Scientist: The target is a peptidase from Rhodobacterales, with this sequence: MSDDPGARVVTIARDWIGTPYLHQASRRGVGCDCLGLLRGVWRTLYGAEPAALPPYSGDWGEPAGDELLWRAMALYFVPAQGENLGDVALFRMRANGVAKHLGIVSGLAEQGAFIHAYTGHGVVESALTRPWRRRIVARFQFP

The starting design is a 66-residue minibinder: MRQKTWGELFKELFALSKVANKELIKIYDKYKGDSEKYEEEAEKGFKEFNKKKNKIKKQRQELLKQ

In silico complex, binder last:
């Protein structure tokens, strides 16, 4: 696989499974949130993170409806269609909320699967069931 | 023209992606109450973006062969 990082993204993300959930953290095995998981994968792929993100709250600007996480993804990630290994899915968990959850597509068979840092669970791999798929509002790839 | 470096191609992809992502967010905001229209308009944007993306990825592959 020449320059497509997708399979490498999944391999790296699997090493994060079991990392406890911790807001704004990005330390494998110690703690991370959903963006922190992506930051960890980025560091492994490219050696350094992009420019520092502005401070963010756990609600990602939800009271104001500002889509802060979507805008942050849009600054650094390649927009994508379809379903490919290593793609990042952006989820809106509540119809009247902002998109504030992320996952990495890790399996394509049957329902599919994704790796994500999920509150109360840490980094886990979950089946991309219909309820999860319905919540995807955008997809991205690592560059 | 000289051959671009990996870093230059990465920056081009990054810049192209920022523009494409801004347009997709605008399309989403405009048509979020009409998912069929959103998908139709987003598909048009992806066709143009994918042409440019694929050209950059091909250039990156040529560098890896060296």
């Amino acid at each position: 696989m020449s320059d497509d990082p997708g399979a490498r993204v999944v391999t790296i993300a699997r090493d994060w499974i079991g990392t406890p959930y911790l807001h704004q953290a990005s330390r494998r095995g110690v703690g991370c949130d959903c963006l922190g998981l992506l930051r960890g994968v980025w560091r492994t792929l490219y050696g350094a993170e992009p420019a520092a993100l502005p401070p963010y709250s756990g609600d990602w600007g939800e009271p104001a409806g500002d889509e802060l996480l979507w805008r942050a993804m849009a600054l650094y990630f390649v927009p994508a269609q379809g379903e490919n290994l290593g793609d990042v899915a952006l989820f809106r968990m509540r119809a009247n909320g902002v998109a504030k959850h992320l996952g990495i597509v890790s399996g394509l068979a049957e329902q599919g699967a994704f790796i994500h840092a999920y509150t109360g669970h840490g980094v886990v791999e979950s089946a991309l069931t219909r309820p999860w798929r319905r919540r995807i509002v955008a997809r991205f790839q690592f560059p | 023209m000289r051959q671009k470096t990996w870093g230059e191609l990465f920056k081009e992809l990054f810049a192209l992606s920022k523009v494409a992502n801004k347009e997709l967010i605008k399309i989403y905001d405009k048509y979020k109450g009409d998912s069929e229209k959103y998908e139709e308009e987003a598909e048009k944007g992806f066709k143009e973006f994918n042409k440019k993306k694929n050209k950059i990825k091909k250039q990156r592959q040529e560098l890896l062969k060296q």

How does it sit on the target?

Colleague: Every structure and binding effect discussed here is a computational prediction, not a measurement. The binder uses two helices. Along the first, Phe10 and Leu13 cover target Pro143, Phe14 and Lys18 meet target Leu75, Asn21 hydrogen-bonds to the target backbone, and Ile25 and Tyr28 rest on target Trp70. On the second, Phe46 and Phe49 cover the target loop from Val78 to Gln81, while Arg60 forms a salt bridge with target Asp3.

Scientist: Is changing the binder's isoleucine 25 to valine, phenylalanine 46 to threonine and glutamine 61 to lysine predicted to be an improvement?

Colleague: No, a large step backward, with no reliable placement on the target. Ile25 lies against target Trp70, Phe46 spans target Pro79 to Gln81, and Gln61 hydrogen-bonds to target Ser2. Shrinking two hydrophobic side chains probably sacrifices too much packing.

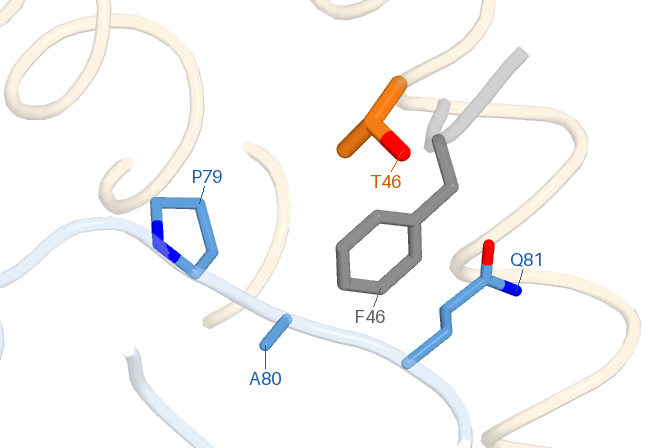
Phenylalanine 46 to threonine, overlaid on the earlier pose, with the old side chain gray, the new one orange and target Pro79, Ala80 and Gln81 blue. Throughout, dashed lines are the polar contacts of just the one model drawn; the discussion ignores those that don't recur across predictions.

Scientist: Evaluate the effect on affinity of glutamate 43 to glutamine with phenylalanine 46 to arginine.

Colleague: Predicted affinity decreases. Position 43 loses its hydrogen bond to target Gln81. Arg46 still reaches that residue but gives up target Pro79 and Ala80, nonpolar surfaces that likely suit a ring better. New contacts with target Arg71 and Val137 do not compensate.

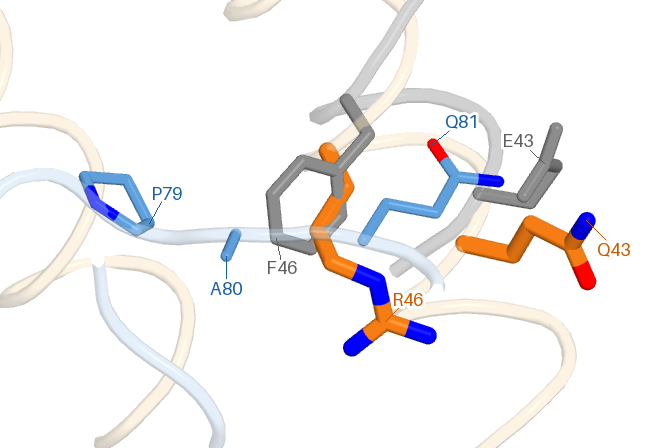
Phenylalanine 46 to arginine and glutamate 43 to glutamine, beside target Pro79, Ala80 and Gln81.

Scientist: Do lysine 18 to tyrosine, leucine 24 to valine and arginine 60 to tyrosine reduce binding?

Colleague: Yes, predicted binding falls sharply, and no convincing complex forms. The original residues contact target Leu75, Pro79 and Asp3, respectively. Tyrosine cannot replace arginine's salt bridge, and valine may fall short of the proline.

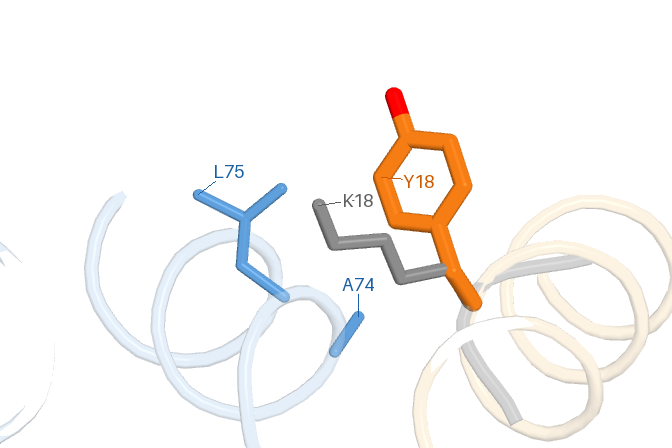
Lysine 18 to tyrosine, overlaid on the earlier pose near target Ala74 and Leu75.

Scientist: Is asparagine 21 to tyrosine with leucine 64 to asparagine expected to improve on the starting design?

Colleague: No, it is far worse, and its position is uncertain. Asn21's small amide hydrogen-bonds to the backbone of target Ala74 and Phe77, which a bulky ring is unlikely to reproduce. Leu64's contact with target Asp3 may suffer too.

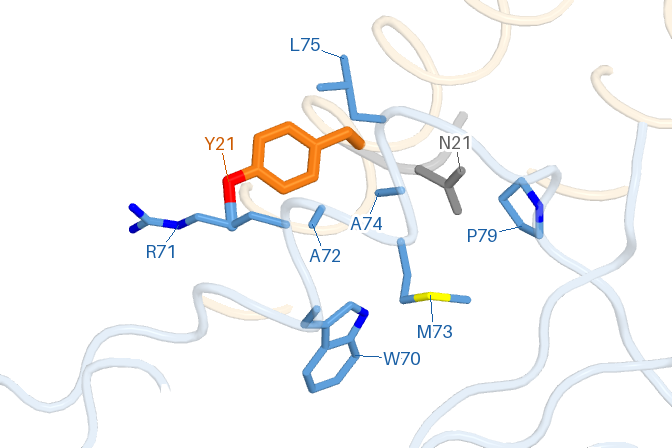
Asparagine 21 to tyrosine, beside target Trp70 through Leu75 and Pro79.

Scientist: What do lysine 18 to isoleucine and isoleucine 25 to leucine do to affinity?

Colleague: Computed affinity increases, making this the best design so far, and both carry forward. The partners are unchanged: position 18 meets target Leu75, and position 25 meets target Trp70. Isoleucine may be a better nonpolar neighbor for the former, or leucine may fit the latter's ring more snugly.

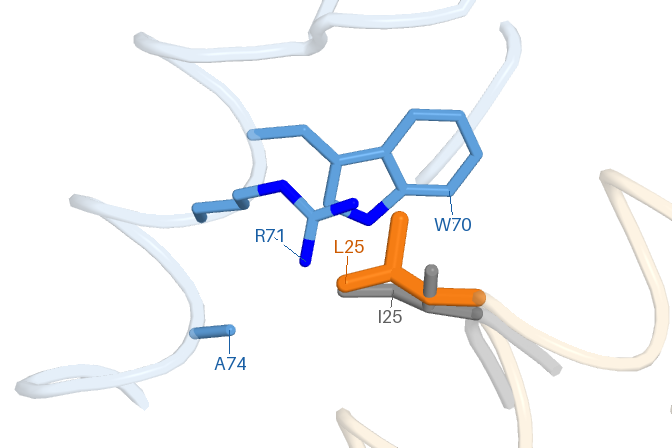
Isoleucine 25 to leucine, beside target Trp70, Arg71 and Ala74.

Scientist: Does leucine 25 to phenylalanine with asparagine 50 to serine reduce binding?

Colleague: Yes, greatly, in the prediction. Phe25 keeps target Trp70 and adds Arg71, but Ser50 loses asparagine's hydrogen bond to target Gln81. Binder Ser17 also leaves target Val78, and binder Asn21 loses its bond to the target's Phe77 backbone. The larger ring may nudge the helix out of place.

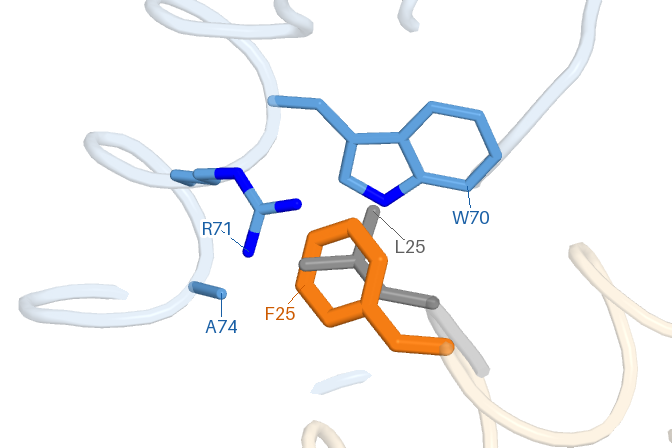
Leucine 25 to phenylalanine, beside target Trp70, Arg71 and Ala74.

Scientist: Are phenylalanine 14 to tyrosine, serine 17 to threonine and phenylalanine 49 to leucine a predicted improvement?

Colleague: No, a major setback, leaving no dependable structure. Beforehand, Phe14 touches target Leu75 and Tyr76, Ser17 touches target Val78, and Phe49 covers target Val78 and Pro79. The added hydroxyl and methyl groups may crowd the interface, while leucine offers less surface.

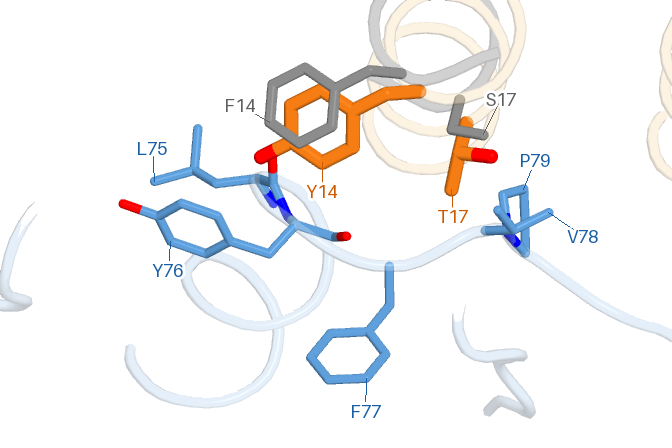
Phenylalanine 14 to tyrosine and serine 17 to threonine, overlaid on the earlier pose near target Leu75 through Pro79.

Scientist: Evaluate alanine 20 to glycine, tyrosine 28 to glutamine and phenylalanine 46 to tyrosine.

Colleague: Modelled affinity drops steeply, without a settled arrangement. Ala20 only grazes target Pro79, but glycine can destabilize a helix. Replacing Tyr28 threatens its packing against target Trp70 and its hydrogen bond to target Arg92, and Tyr46 adds a hydroxyl that target Pro79 to Gln81 may not accommodate.

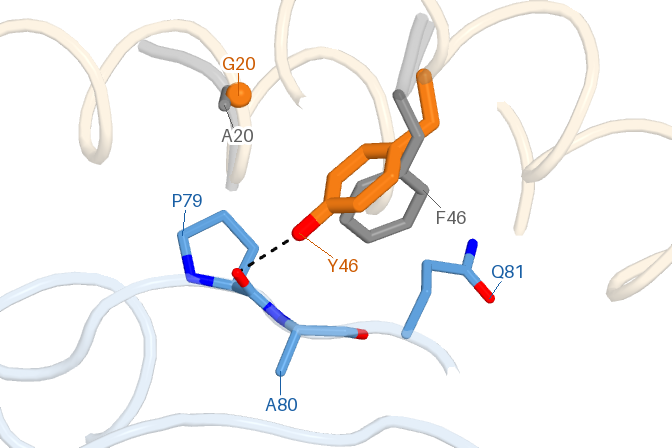
Phenylalanine 46 to tyrosine and alanine 20 to glycine, beside target Pro79, Ala80 and Gln81.

Scientist: Do phenylalanine 10 to methionine, phenylalanine 49 to asparagine and arginine 60 to glutamine weaken binding?

Colleague: Yes, the predicted loss is large, and the binder cannot be placed reliably. The rings covering target Tyr46, Pro143, Val78 and Pro79 are gone. That seems the likelier cause, since Arg60 only brushes target Asp3 and Pro143 in the best design so far.

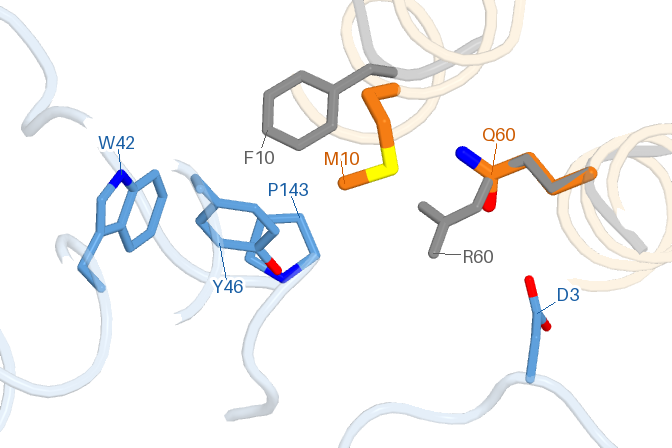
Phenylalanine 10 to methionine and arginine 60 to glutamine, overlaid on the earlier pose near target Asp3, Trp42, Tyr46 and Pro143.

Scientist: Are phenylalanine 14 to isoleucine, alanine 42 to lysine and lysine 58 to arginine predicted to improve the design?

Colleague: Yes, an improvement, and all three are kept. Position 14 trades target Leu75 and Tyr76 for Pro143, while binder positions 42 and 58 have no lasting contact before or after. Target Asp3 gains a hydrogen bond from binder Trp6 and regains its salt bridge with binder Arg60. The smaller isoleucine may let this end settle better, though its effect is not isolated.

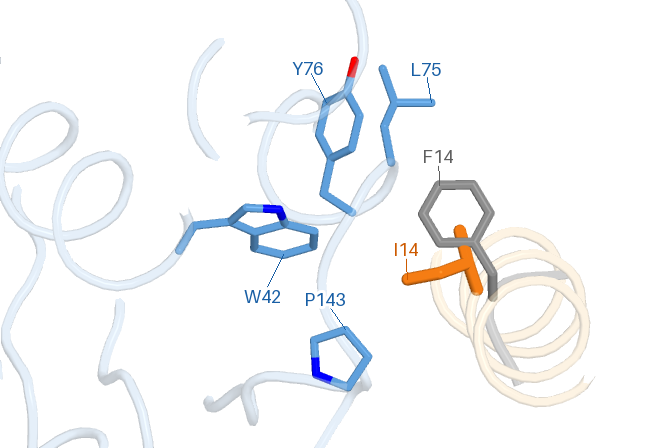
Phenylalanine 14 to isoleucine, among target Trp42, Leu75, Tyr76 and Pro143.

Scientist: How do phenylalanine 46 to arginine, arginine 60 to lysine and leucine 64 to valine affect affinity?

Colleague: Expected affinity decreases greatly, with no clear binding position. Arginine again replaces the ring over target Pro79 to Gln81. Arg60 and Leu64 both lean on target Asp3, and their shorter replacements may reach it poorly, even though lysine keeps the charge.

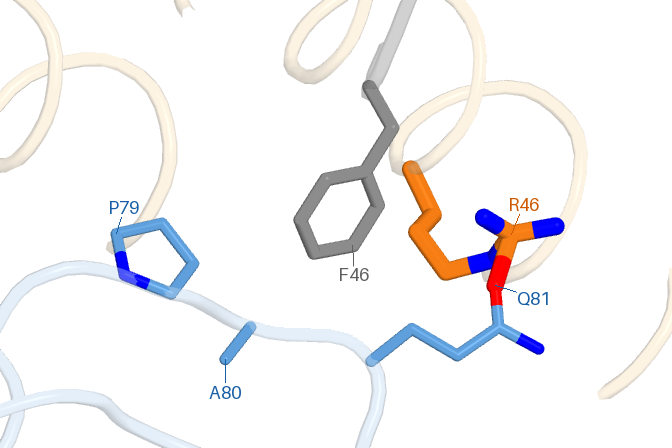
Phenylalanine 46 to arginine, beside target Pro79, Ala80 and Gln81.

Scientist: Do phenylalanine 10 to leucine, phenylalanine 49 to valine and glutamine 61 to tyrosine reduce binding?

Colleague: Yes, predicted binding declines. Leu10 keeps target Pro143 but loses Trp42 and Tyr46, Val49 leaves target Val78 and scarcely reaches Pro79, and Tyr61 drops a hydrogen bond to the target's Asp3 backbone. Binder Trp6, Ile14 and Arg60 lose contacts too, while Tyr28 and Lys53 gain some. Leucine and valine appear too small to replace the rings.

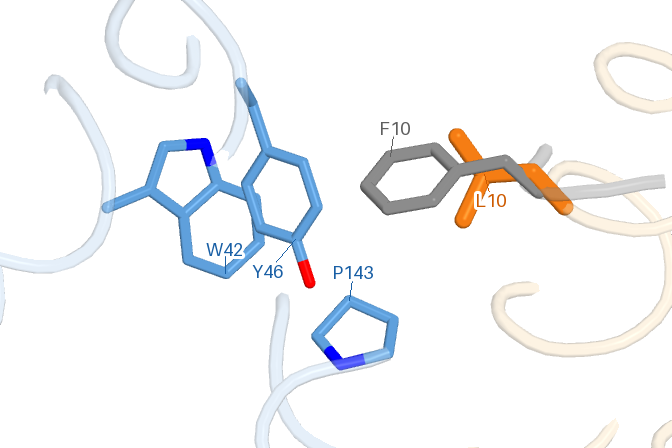
Phenylalanine 10 to leucine, beside target Trp42, Tyr46 and Pro143.

Scientist: Are serine 17 to leucine, lysine 53 to isoleucine and leucine 64 to histidine an expected improvement?

Colleague: No, a long step backward, with no trustworthy complex. Ser17 lightly touches target Ala74 and Phe77 through Pro79, so leucine may not have room. The other substitutions alter a faint contact with target Val78 and Gln141 and the packing against target Asp3.

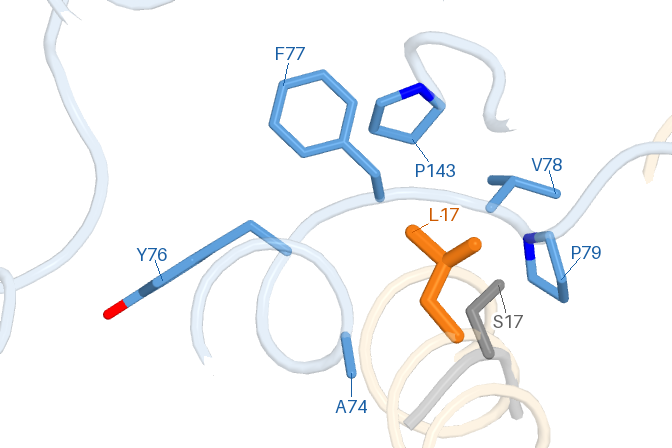
Serine 17 to leucine, overlaid on the earlier pose near target Ala74, Tyr76 through Pro79, and Pro143.

Scientist: Evaluate serine 17 to tryptophan, glutamate 43 to serine and phenylalanine 49 to methionine.

Colleague: Computed affinity falls heavily, and the placement is unresolved. Tryptophan probably overfills the space around Ser17. The design also removes the ring on target Val78 and Pro79 and the glutamate bonded to target Gln81, so the cause may be shared.

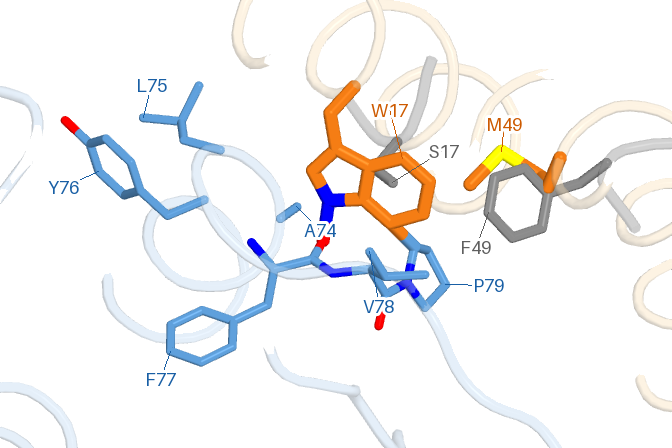
Serine 17 to tryptophan and phenylalanine 49 to methionine, beside target Ala74 through Pro79.

Scientist: Do leucine 13 to arginine, phenylalanine 49 to arginine and leucine 64 to glutamine reduce binding?

Colleague: Yes, severely, according to the prediction, which finds no firm fit. Leu13 and Phe49 together cover target Val78, Pro79 and Pro143, and burying charges against those nonpolar side chains is likely costly. Leu64's contact with target Asp3 is also at risk.

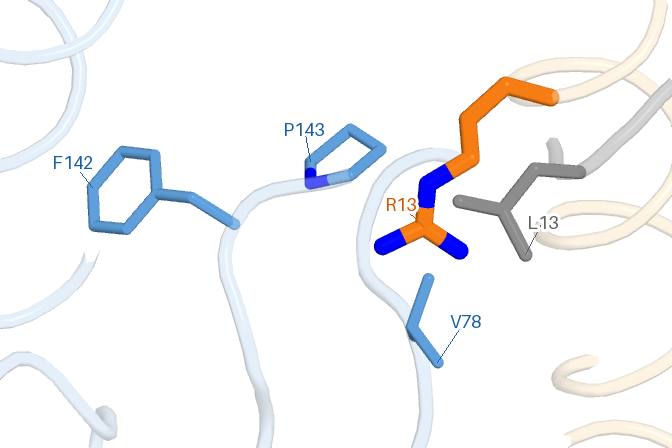
Leucine 13 to arginine, beside target Val78, Phe142 and Pro143.

Scientist: Are glutamate 43 to serine, glycine 45 to isoleucine and glutamine 61 to threonine predicted to beat the best design so far?

Colleague: Yes, an improvement, and all three carry forward. The contacts do not explain it. Ser43 loses the hydrogen bond to target Gln81, Thr61 exchanges a backbone bond to target Asp3 for glancing contact with Met1 and Asp3, and position 45 makes no consistent contact either way. Replacing glycine might steady the helix.

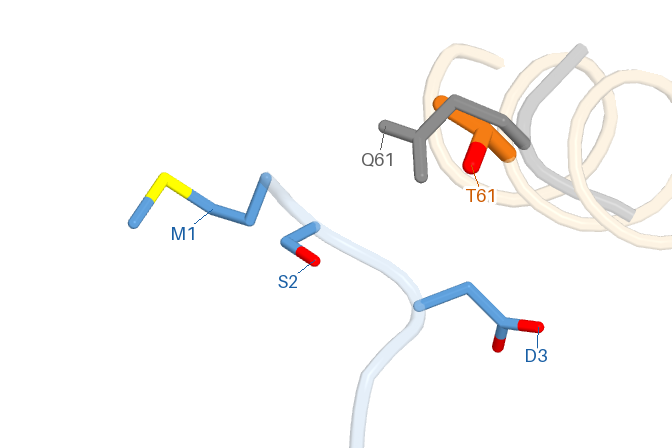
Glutamine 61 to threonine, beside target Met1, Ser2 and Asp3.

Scientist: What is the effect of isoleucine 18 to lysine with threonine 61 to glutamine?

Colleague: There is no discernible effect on predicted affinity, and neither is kept. Lysine still lies against target Leu75, presumably through its hydrocarbon stem. Gln61 turns a light touch into hydrogen bonds with the backbone of target Met1 and Asp3. Either both substitutions matter little or they cancel.

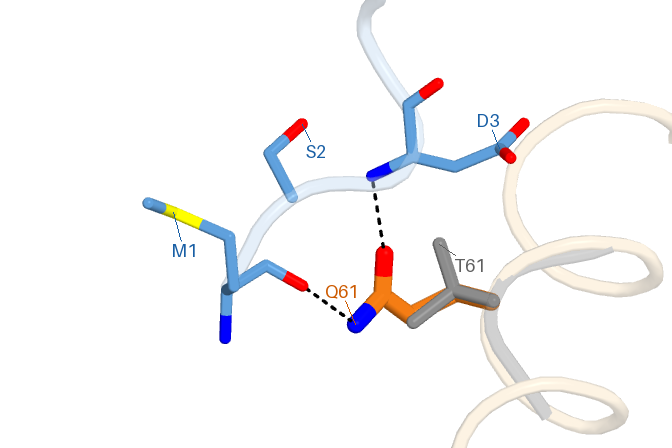
Threonine 61 to glutamine, beside target Met1, Ser2 and Asp3.

Scientist: Do isoleucine 14 to phenylalanine, isoleucine 18 to lysine and lysine 42 to glutamate reduce binding?

Colleague: Yes, modelled binding weakens. Position 14 moves from target Pro143 to Tyr76, position 18 keeps target Leu75, and position 42 still has no stable partner. Binder Ser17 gains target Val78, but binder Trp6, Phe10 and Tyr28 lose packing against target Tyr46, Trp42 and Arg92, respectively. This fits a preference for Ile14, although the charge changes could contribute.

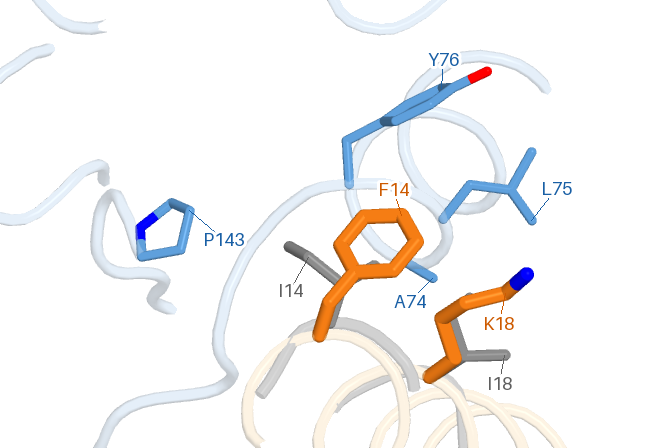
Isoleucine 14 to phenylalanine and isoleucine 18 to lysine, beside target Ala74, Leu75, Tyr76 and Pro143.

Scientist: Are isoleucine 18 to leucine, asparagine 21 to tyrosine and arginine 60 to histidine a predicted improvement?

Colleague: No, the design is far worse and finds no definite seat. Leucine is a mild change beside target Leu75. More likely, the damage comes from removing the amide bonded to target Ala74 and Phe77, or from giving target Asp3 a mostly uncharged histidine in place of its salt bridge partner.

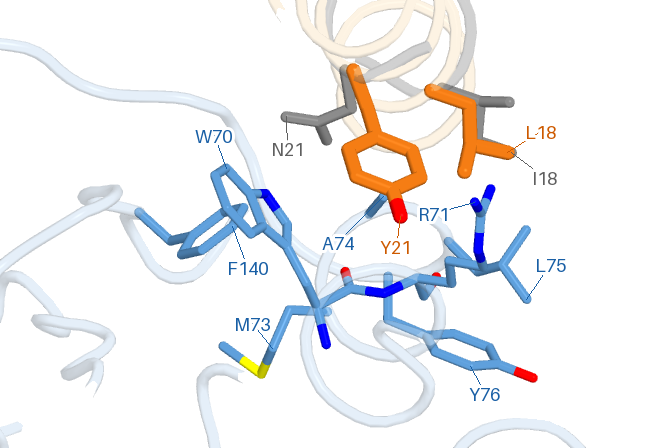
Asparagine 21 to tyrosine and isoleucine 18 to leucine, overlaid on the earlier pose near target Trp70, Ala74 and Leu75.

Scientist: Which design is best overall?

Colleague: The one that adds Ile14, Ile18, Leu25, Lys42, Ser43, Ile45, Arg58 and Thr61 to the starting framework. It is predicted to bind far better than the start, with a confidently modelled interface. Its sequence is: MRQKTWGELFKELIALSIVANKELLKIYDKYKGDSEKYEEEKSKIFKEFNKKKNKIKRQRTELLKQ

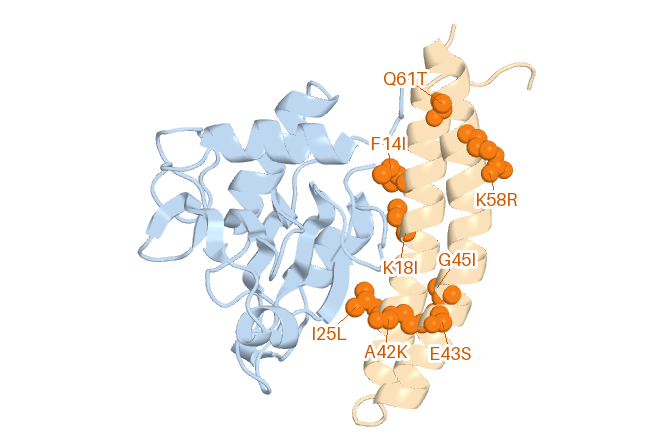
The final complex, with the target pale blue, the binder pale orange and side chains that differ from the start as orange spheres.

Scientist: What does this target want from a binder?

Colleague: The predictions favor a hydrophobic face with rings in particular places: Phe10 against target Trp42, Tyr46 and Pro143, Phe46 and Phe49 over target Val78 to Gln81, and Tyr28 on target Trp70 and Arg92. Aliphatic side chains fill in, with Leu13 and Ile14 at target Pro143, Leu24 at target Pro79 and Leu25 at target Trp70. The favored polar anchors are Asn21 on the target backbone and Trp6 and Arg60 on target Asp3. Binder position 18 seems to accept isoleucine or lysine, and hydrogen bonds from positions 43 and 61 appear dispensable.

Because the substitutions come in groups, each preference is an inference. On the binder, the predictions argue against enlarging Ser17, putting rings at 21 or 25, shrinking the rings at 10, 28, 46 or 49, replacing Arg60, and introducing charge at 13, 46 or 49.